The target was the allosteric (dimerisation) domain-containing protein of 2-isopropylmalate synthase, LeuA, an enzyme of leucine biosynthesis, from Mycobacteriales. Its site comprised β-strands with neighbouring helices and loops. The binder was a 63-residue minibinder. All structures and binding effects described here were computed, not measured.

Target sequence: MHSSTTIPPRTDPFTDRFGVPLPRGLREEAGEMSWTSFCQTYERHAGSLRLGQWSENDGIYQATLAIGERIESSTAAACGPMAALTAMLSERGIRMETLSFHQLRDGDQTFTFVRGTNGASTAWAMGRAHDAIASSLRAVTACANRLAC

Starting design: RKITYKDIAEALFEYYNGHVPGYVISYDPEDPNEEEEENLEKLLKRYEEEKGISKEEFIERLR

Here is the predicted structure of the unmutated complex.
């Protein structure tokens, strides 16, 4: 019995670095890009939206949003922080709806992956933070910025 | 309105904020995973026990 020589499949830069799998759709999209390129593409994507101060009290969320040169205060009632942020963005004409989400913990870091849509296109994004809520908010913000491009 | 699996998954994700040890909280309709679905069902049961409500009551509150 003979086997043919095959090129072993390459792992993605996140799995190479952290030893945990990416969501399949993101892994297939990212392919063999470098870790630096991965972070520039999905985590640190430049865009006009930045999230500032964030607070919550009994399901009422408050945030500072910077959109280009504008800085605005926003308040939303929601069942959680991702829903609150997407509602705040929707009020400002920034469409972002989550299609997929994944969260995992590696050491003292929490990673959140989001696939979102604005109705015309889709994008993956990544956020990380020690705090799971901050991780989620960073993922949504990055996704909104990617969808705006 | 009709409550979907996505609505349940998102509500549990938001409630737990990814702080449940030993679980990967995820929802991905383009890559269904039986183990992830079973984990979500376990999380729903845990939520029902913590809040003292039934699955039917949980779903009604999402409406």
């Amino acid at each position: 019995m003979h086997s043919s020589t095959t090129i072993p499949p390459r792992t993605d830069p996140f799995t190479d670095r952290f030893g945990v799998p990416l969501p399949r759709g993101l892994r297939e999209e990212a392919g063999e890009m470098s870790w630096t390129s991965f972070c520039q593409t999905y985590e640190r994507h430049a865009g006009s939206l930045r999230l500032g101060q964030w607070s919550e009290n009994d399901g009422i969320y408050q945030a500072t949003l910077a959109i280009g040169e504008r800085i605005e205060s926003s308040t939303a009632a929601a069942c959680g922080p991702m829903a609150a942020l997407t509602a705040m963005l929707s009020e400002r004409g920034i469409r972002m709806e989550t299609l997929s989400f994944h969260q995992l913990r590696d050491g003292d870091q929490t990673f959140t992956f989001v696939r979102g849509t604005n109705g015309a296109s889709t994008a993956w994004a990544m956020g990380r933070a020690h705090d799971a809520i901050a991780s989620s908010l960073r993922a949504v913000t990055a996704c909104a910025n990617r969808l705006a491009c | 309105r009709k409550i979907t699996y996505k609505d349940i998954a998102e509500a549990l994700f938001e409630y737990y904020n990814g702080h449940v040890p030993g679980y990967v909280i995820s929802y991905d309709p383009e890559d269904p995973n039986e183990e992830e679905e079973e984990n979500l069902e376990k999380l729903l049961k845990r939520y029902e026990e913590e809040k003292g409500i039934s699955k039917e009551e949980f779903i009604e509150r999402l409406r």

## Round 1

Binding was assessed for Y27->S, in the binder's strand, and was predicted to be weaker than for the starting design. Serine kept a hydroxyl but gave up the aromatic ring. Neither design had a reliable pose, so contacts could not explain the difference.

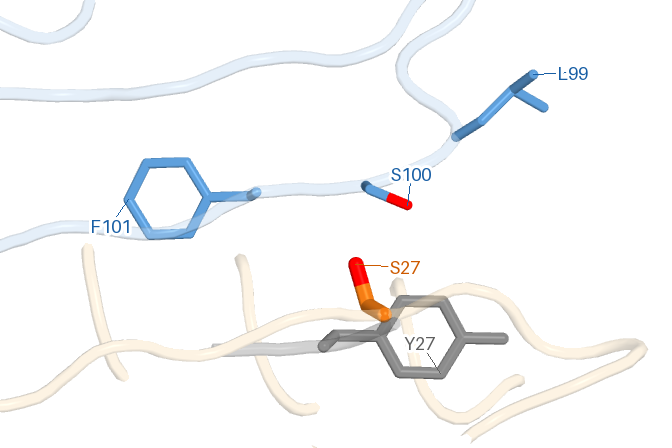
Y27->S near target L99, S100 and F101, with the old side chain gray, the new one orange and target residues blue. Here and below, any dashes link polar atoms that lie close in one sampled model; the description keeps to bonds found in a majority of the models.

## Round 2

The pair F13->Y and E30->K underperformed the starting design in the predictions. It added a hydroxyl in the first helix and reversed a loop charge, but placement remained uncertain and neither substitution could be singled out.

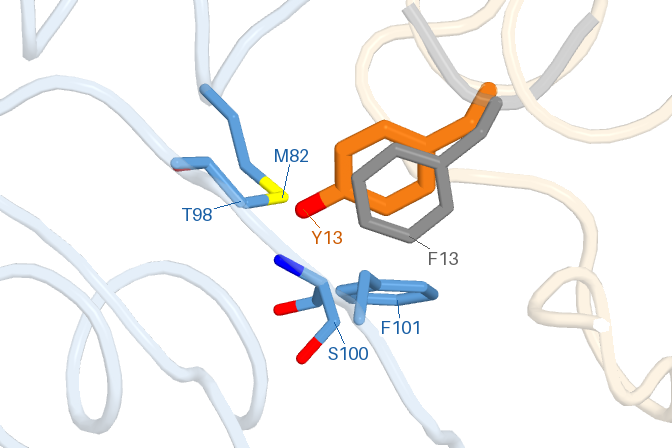
F13->Y, with the old binder laid onto the new pose, near target M82, T98, S100 and F101.

## Round 3

The change to A9->N and D28->G loosened the binder's modelled hold. The first helix gained a polar amide and a loop lost a carboxylate. Again there was no dependable pose to interpret.

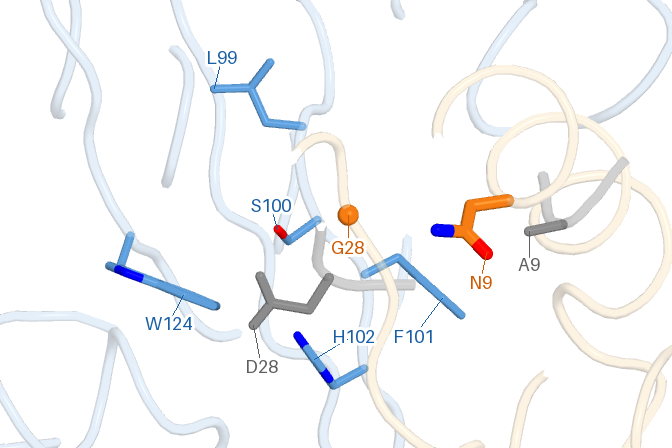
D28->G and A9->N near target L99, S100, F101, H102 and W124.

## Round 4

When E14->R and V24->P were introduced, predicted binding tightened, and this became the best design so far. A credible pose now emerged, in which R14, on the first helix, formed a salt bridge with target E56, while P24 only grazed target Q103. Charge pairing may have helped, as may proline's stiffening of the loop before the binder's strand; their contributions were not separated.

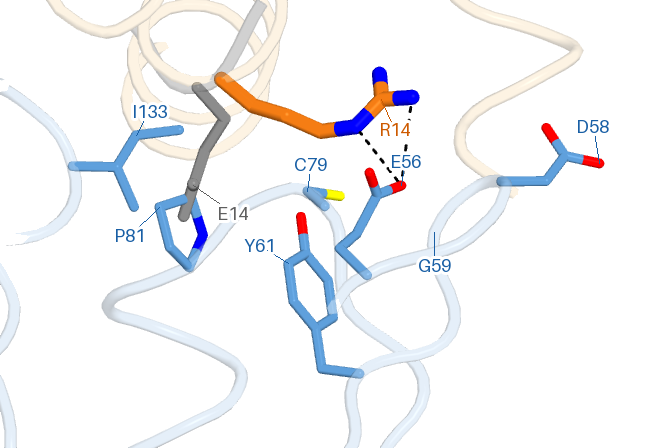
E14->R, with the old binder laid onto the new pose, near target E56, Y61 and I133.

## Round 5

The variant carrying the loop substitutions H19->R and E30->W was predicted to bind less strongly than the best design so far. H19 had packed against and hydrogen-bonded to target R105, and E30 had formed a salt bridge with target R115. The variant could not be placed reliably, perhaps because it brought a positive charge towards one arginine and removed the partner of the other.

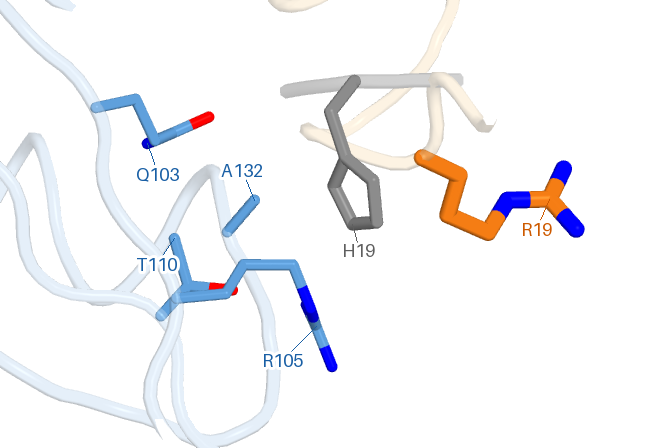
H19->R, laid onto the earlier pose, near target Q103 and R105.

## Round 6

The combination F13->A and L62->M fell far below the best design so far in predicted binding. F13 had rested against target P81, M82, Q103, A132, I133 and S136, and L62, in the third helix, against target C79. The pose became uncertain. Alanine probably left this largely nonpolar patch underfilled, although methionine may have contributed.

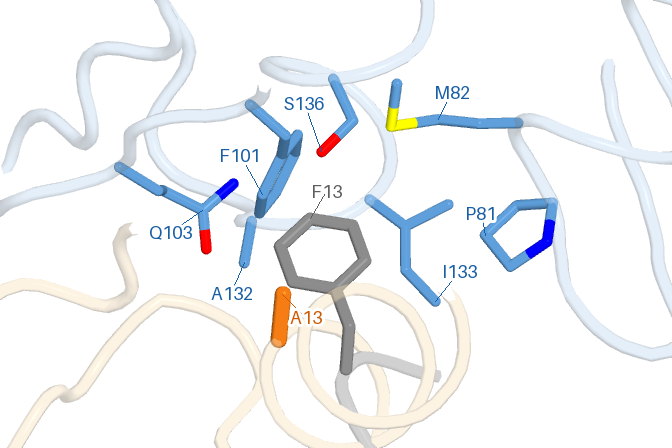
F13->A near target P81, M82, F101, A132 and I133.

## Round 7

With R1->P and F13->Y, the computed hold was far looser. The binder's terminal R1 had made no stable target contact, whereas F13 lay within the interface, and the variant had no trustworthy pose. Tyrosine's hydroxyl may have crowded the patch or been buried without a partner, though it was never tested alone.

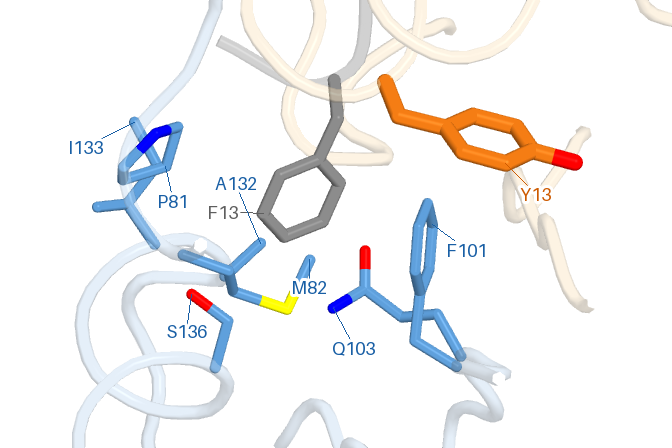
F13->Y, laid onto the earlier pose, near target P81, M82, A132 and I133.

## Round 8

Introducing D28->L made predicted binding far weaker. This loop aspartate had packed against target S100 and H102 and hydrogen-bonded to H102. Leucine, similarly shaped but nonpolar, could not make that bond, and the pose was no longer well defined. The position therefore appeared to need a polar partner for the histidine.

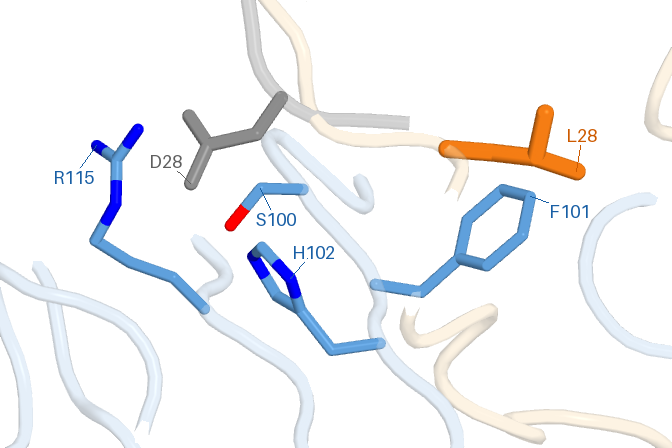
D28->L, laid onto the earlier pose, near target S100 and H102.

## Round 9

For A9->L with I25->V, predicted binding was about as strong as before, and neither was retained. A9 had only brushed target F101, and the strand residue I25 had lightly touched target F101, H102 and Q103. Both replacements packed against F101, and V25 made a backbone hydrogen bond with Q103. However, binder E10 lost its packing with F101, and H19 with target R105, so gains and losses may have cancelled.

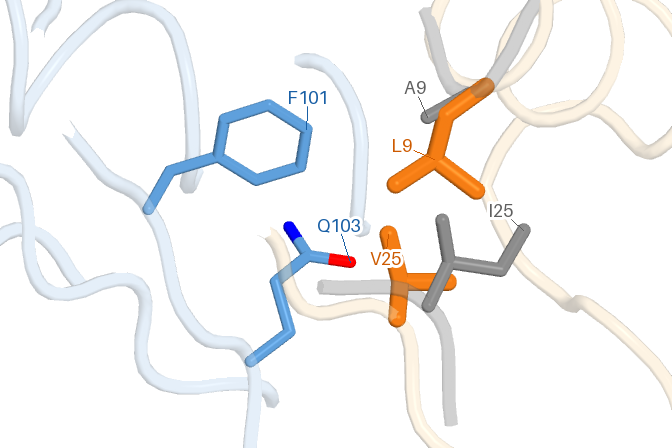
I25->V and A9->L near target F101 and Q103.

## Round 10

The single substitution F13->I far outperformed the best design so far in the predictions and replaced it. Isoleucine exchanged the ring's broad contacts, including target P81 and M82, for packing against target F101 and Q103. Binder K6 and A9 now also packed against F101, and N17 gained a hydrogen bond to the backbone of target A132, although H19 lost its packing with target R105. A compact, branched hydrophobe plausibly let the whole helix sit better while still supplying bulk that alanine lacked.

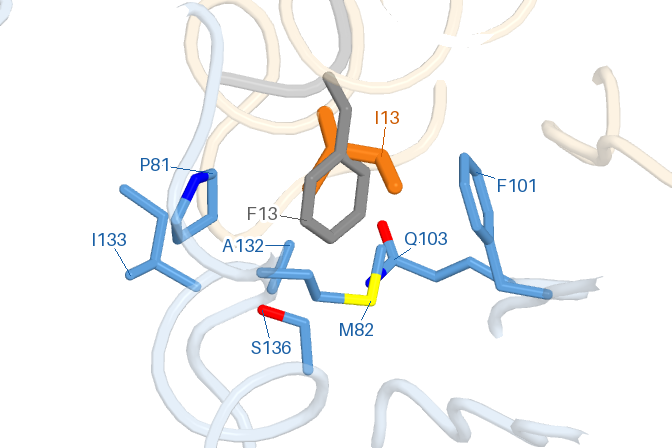
F13->I near target P81, M82, F101, Q103 and A132.

## Round 11

The change D31->E left the modelled hold essentially unaltered and was not kept. The loop aspartate had formed a salt bridge with target R24, whereas the longer glutamate only packed against it. That particular bridge thus seemed dispensable, at least while the negative charge remained.

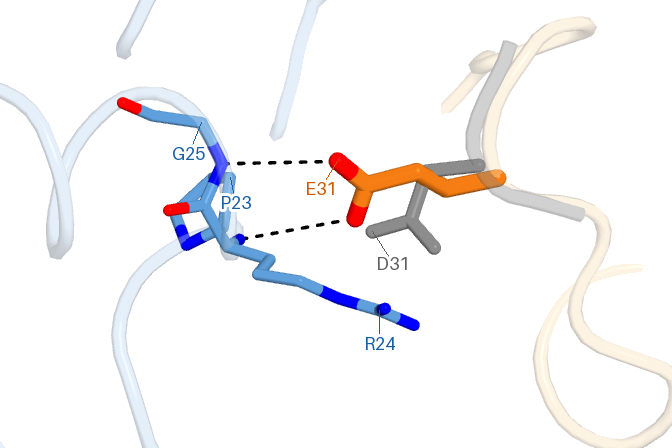
D31->E near target R24.

## Round 12

Once D7->G and V20->L were introduced, predicted binding was far looser. D7 had packed against target C79, a contact glycine lacked, while loop position 20 went from no stable contact to a glancing one with target Q103. Binder K6 also lost a hydrogen bond to target T98 and its packing with F101. Glycine may have destabilised the first helix, but its effect was not isolated.

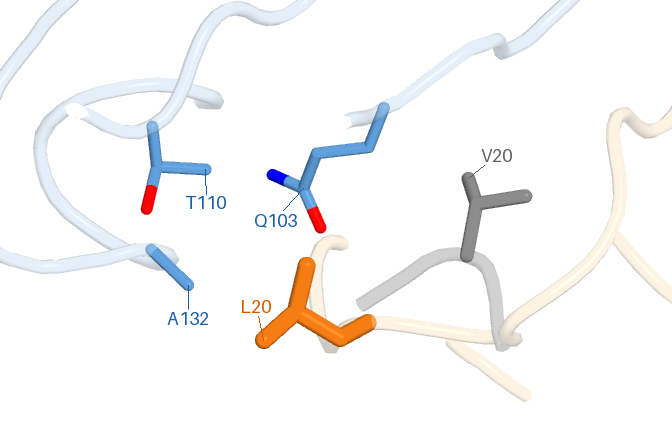
V20->L, with the old binder laid onto the new pose, near target Q103, T110 and A132.

## Round 13

The A9->V and N17->K variant was expected to bind far less strongly than the best design so far. V9 packed against target F101 as alanine had. The loop residue N17 had hydrogen-bonded to target D131 and the backbone of A132 and I133, and packed against I133; lysine merely skimmed D131 and I133. Binder G18 gained a backbone bond with A132, but I13 lost its packing with target Q103. Losing the short amide seemed the likelier cause, since position 9 had accepted leucine in round 9.

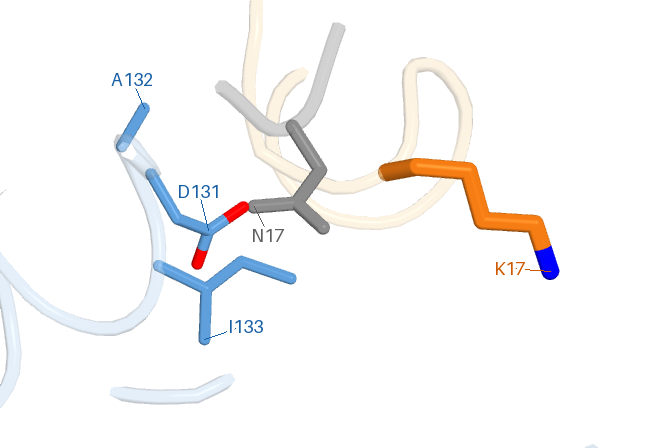
N17->K near target D131, A132 and I133.

## Round 14

Together, R14->E and H19->Y outperformed the best design so far in the predictions and were carried forward. R14 had packed against target E56 and formed a salt bridge with it. The restored glutamate lay close to that like charge, yet packed against target E56, Y61 and I133 and hydrogen-bonded to Y61. Neither residue at position 19 made stable target contact. Binder I13 gained packing with target A132, and N17 traded its hydrogen bond to target D131 for packing.

Improved fit may have outweighed repulsion, though an indirect effect of Y19 remained possible. The salt bridge from round 4 was evidently not essential.

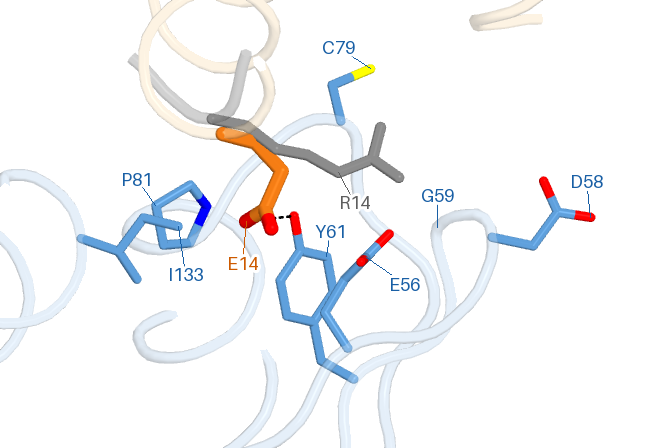
R14->E near target E56, Y61 and I133.

## Round 15

The change Y23->F greatly loosened the predicted hold. This loop tyrosine had made no stable target contact, yet removing its hydroxyl left no reliable pose. The interface did not explain this; the hydroxyl may have supported the binder's own fold.

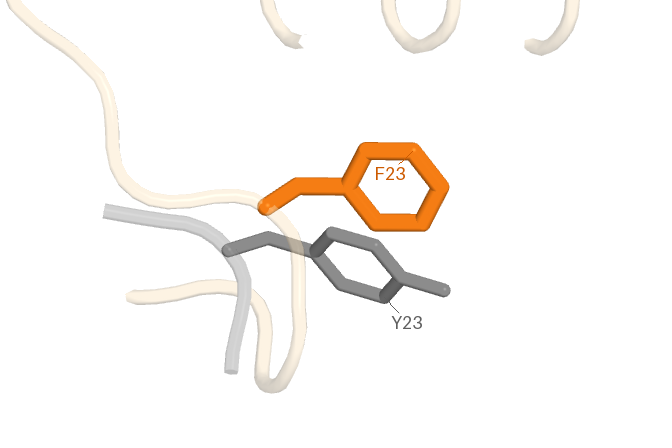
Y23->F, with no target residue close enough to be drawn.

## Round 16

Introducing I3->M weakened predicted binding. Near the binder's N terminus, methionine packed against target C79, which isoleucine had scarcely reached, and binder N17 reverted from packing against target D131 to hydrogen-bonding with it. These contacts did not readily explain the decline.

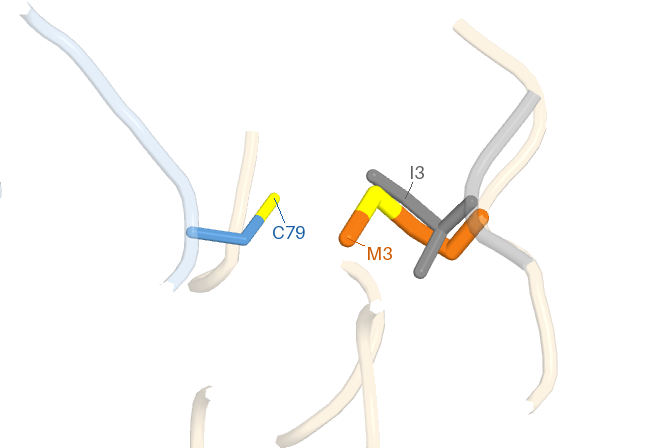
I3->M near target C79.

## The final design

The best design overall came from round 14 and differed from the start by F13->I, H19->Y and V24->P. It had a confidently modelled interface and was predicted to bind far better than the starting design.

Final design: RKITYKDIAEALIEYYNGYVPGYPISYDPEDPNEEEEENLEKLLKRYEEEKGISKEEFIERLR

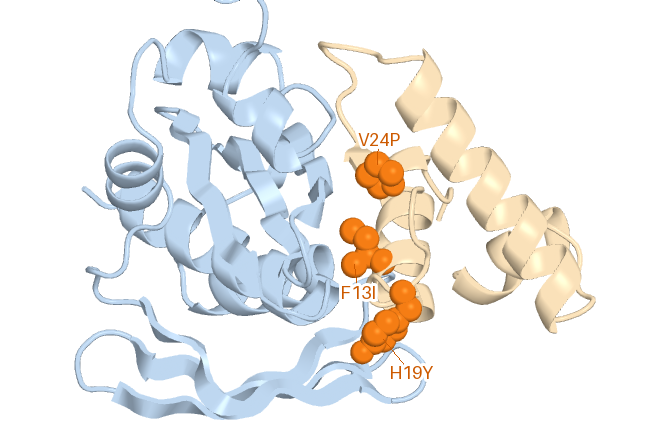
The final complex, with the target pale blue, the binder pale orange and side chains differing from the start as orange spheres.

The predictions favored a helix and a strand converging on target F101, against which binder K6, A9, E10, I13 and Y27 all packed. Position 13 did best with a medium, branched hydrophobe, and position 9 was served by alanine. Binder I25 and Y27 paired through their backbones with target Q103 and F101, extending the target's sheet.

Around this core, the favored side chains were polar: K6 bonding to target T98, E10 to the backbone of M82 and A83, E14 to Y61, N17 to the backbone of A132 and I133, and D28 to H102. The acidic E30 and D31 met target R115 and R24, with glutamate also tolerated at position 31.

The clearest things to avoid were replacing D28 with leucine, removing the hydroxyl of Y23 and, more mildly, placing methionine at position 3. Paired substitutions also cautioned against alanine or tyrosine at 13, glycine at 7, lysine at 17 and loss of the acid at 30. Overall, the predictions favored close fit and well-placed hydrogen bonds over simply adding bulk or opposite charges.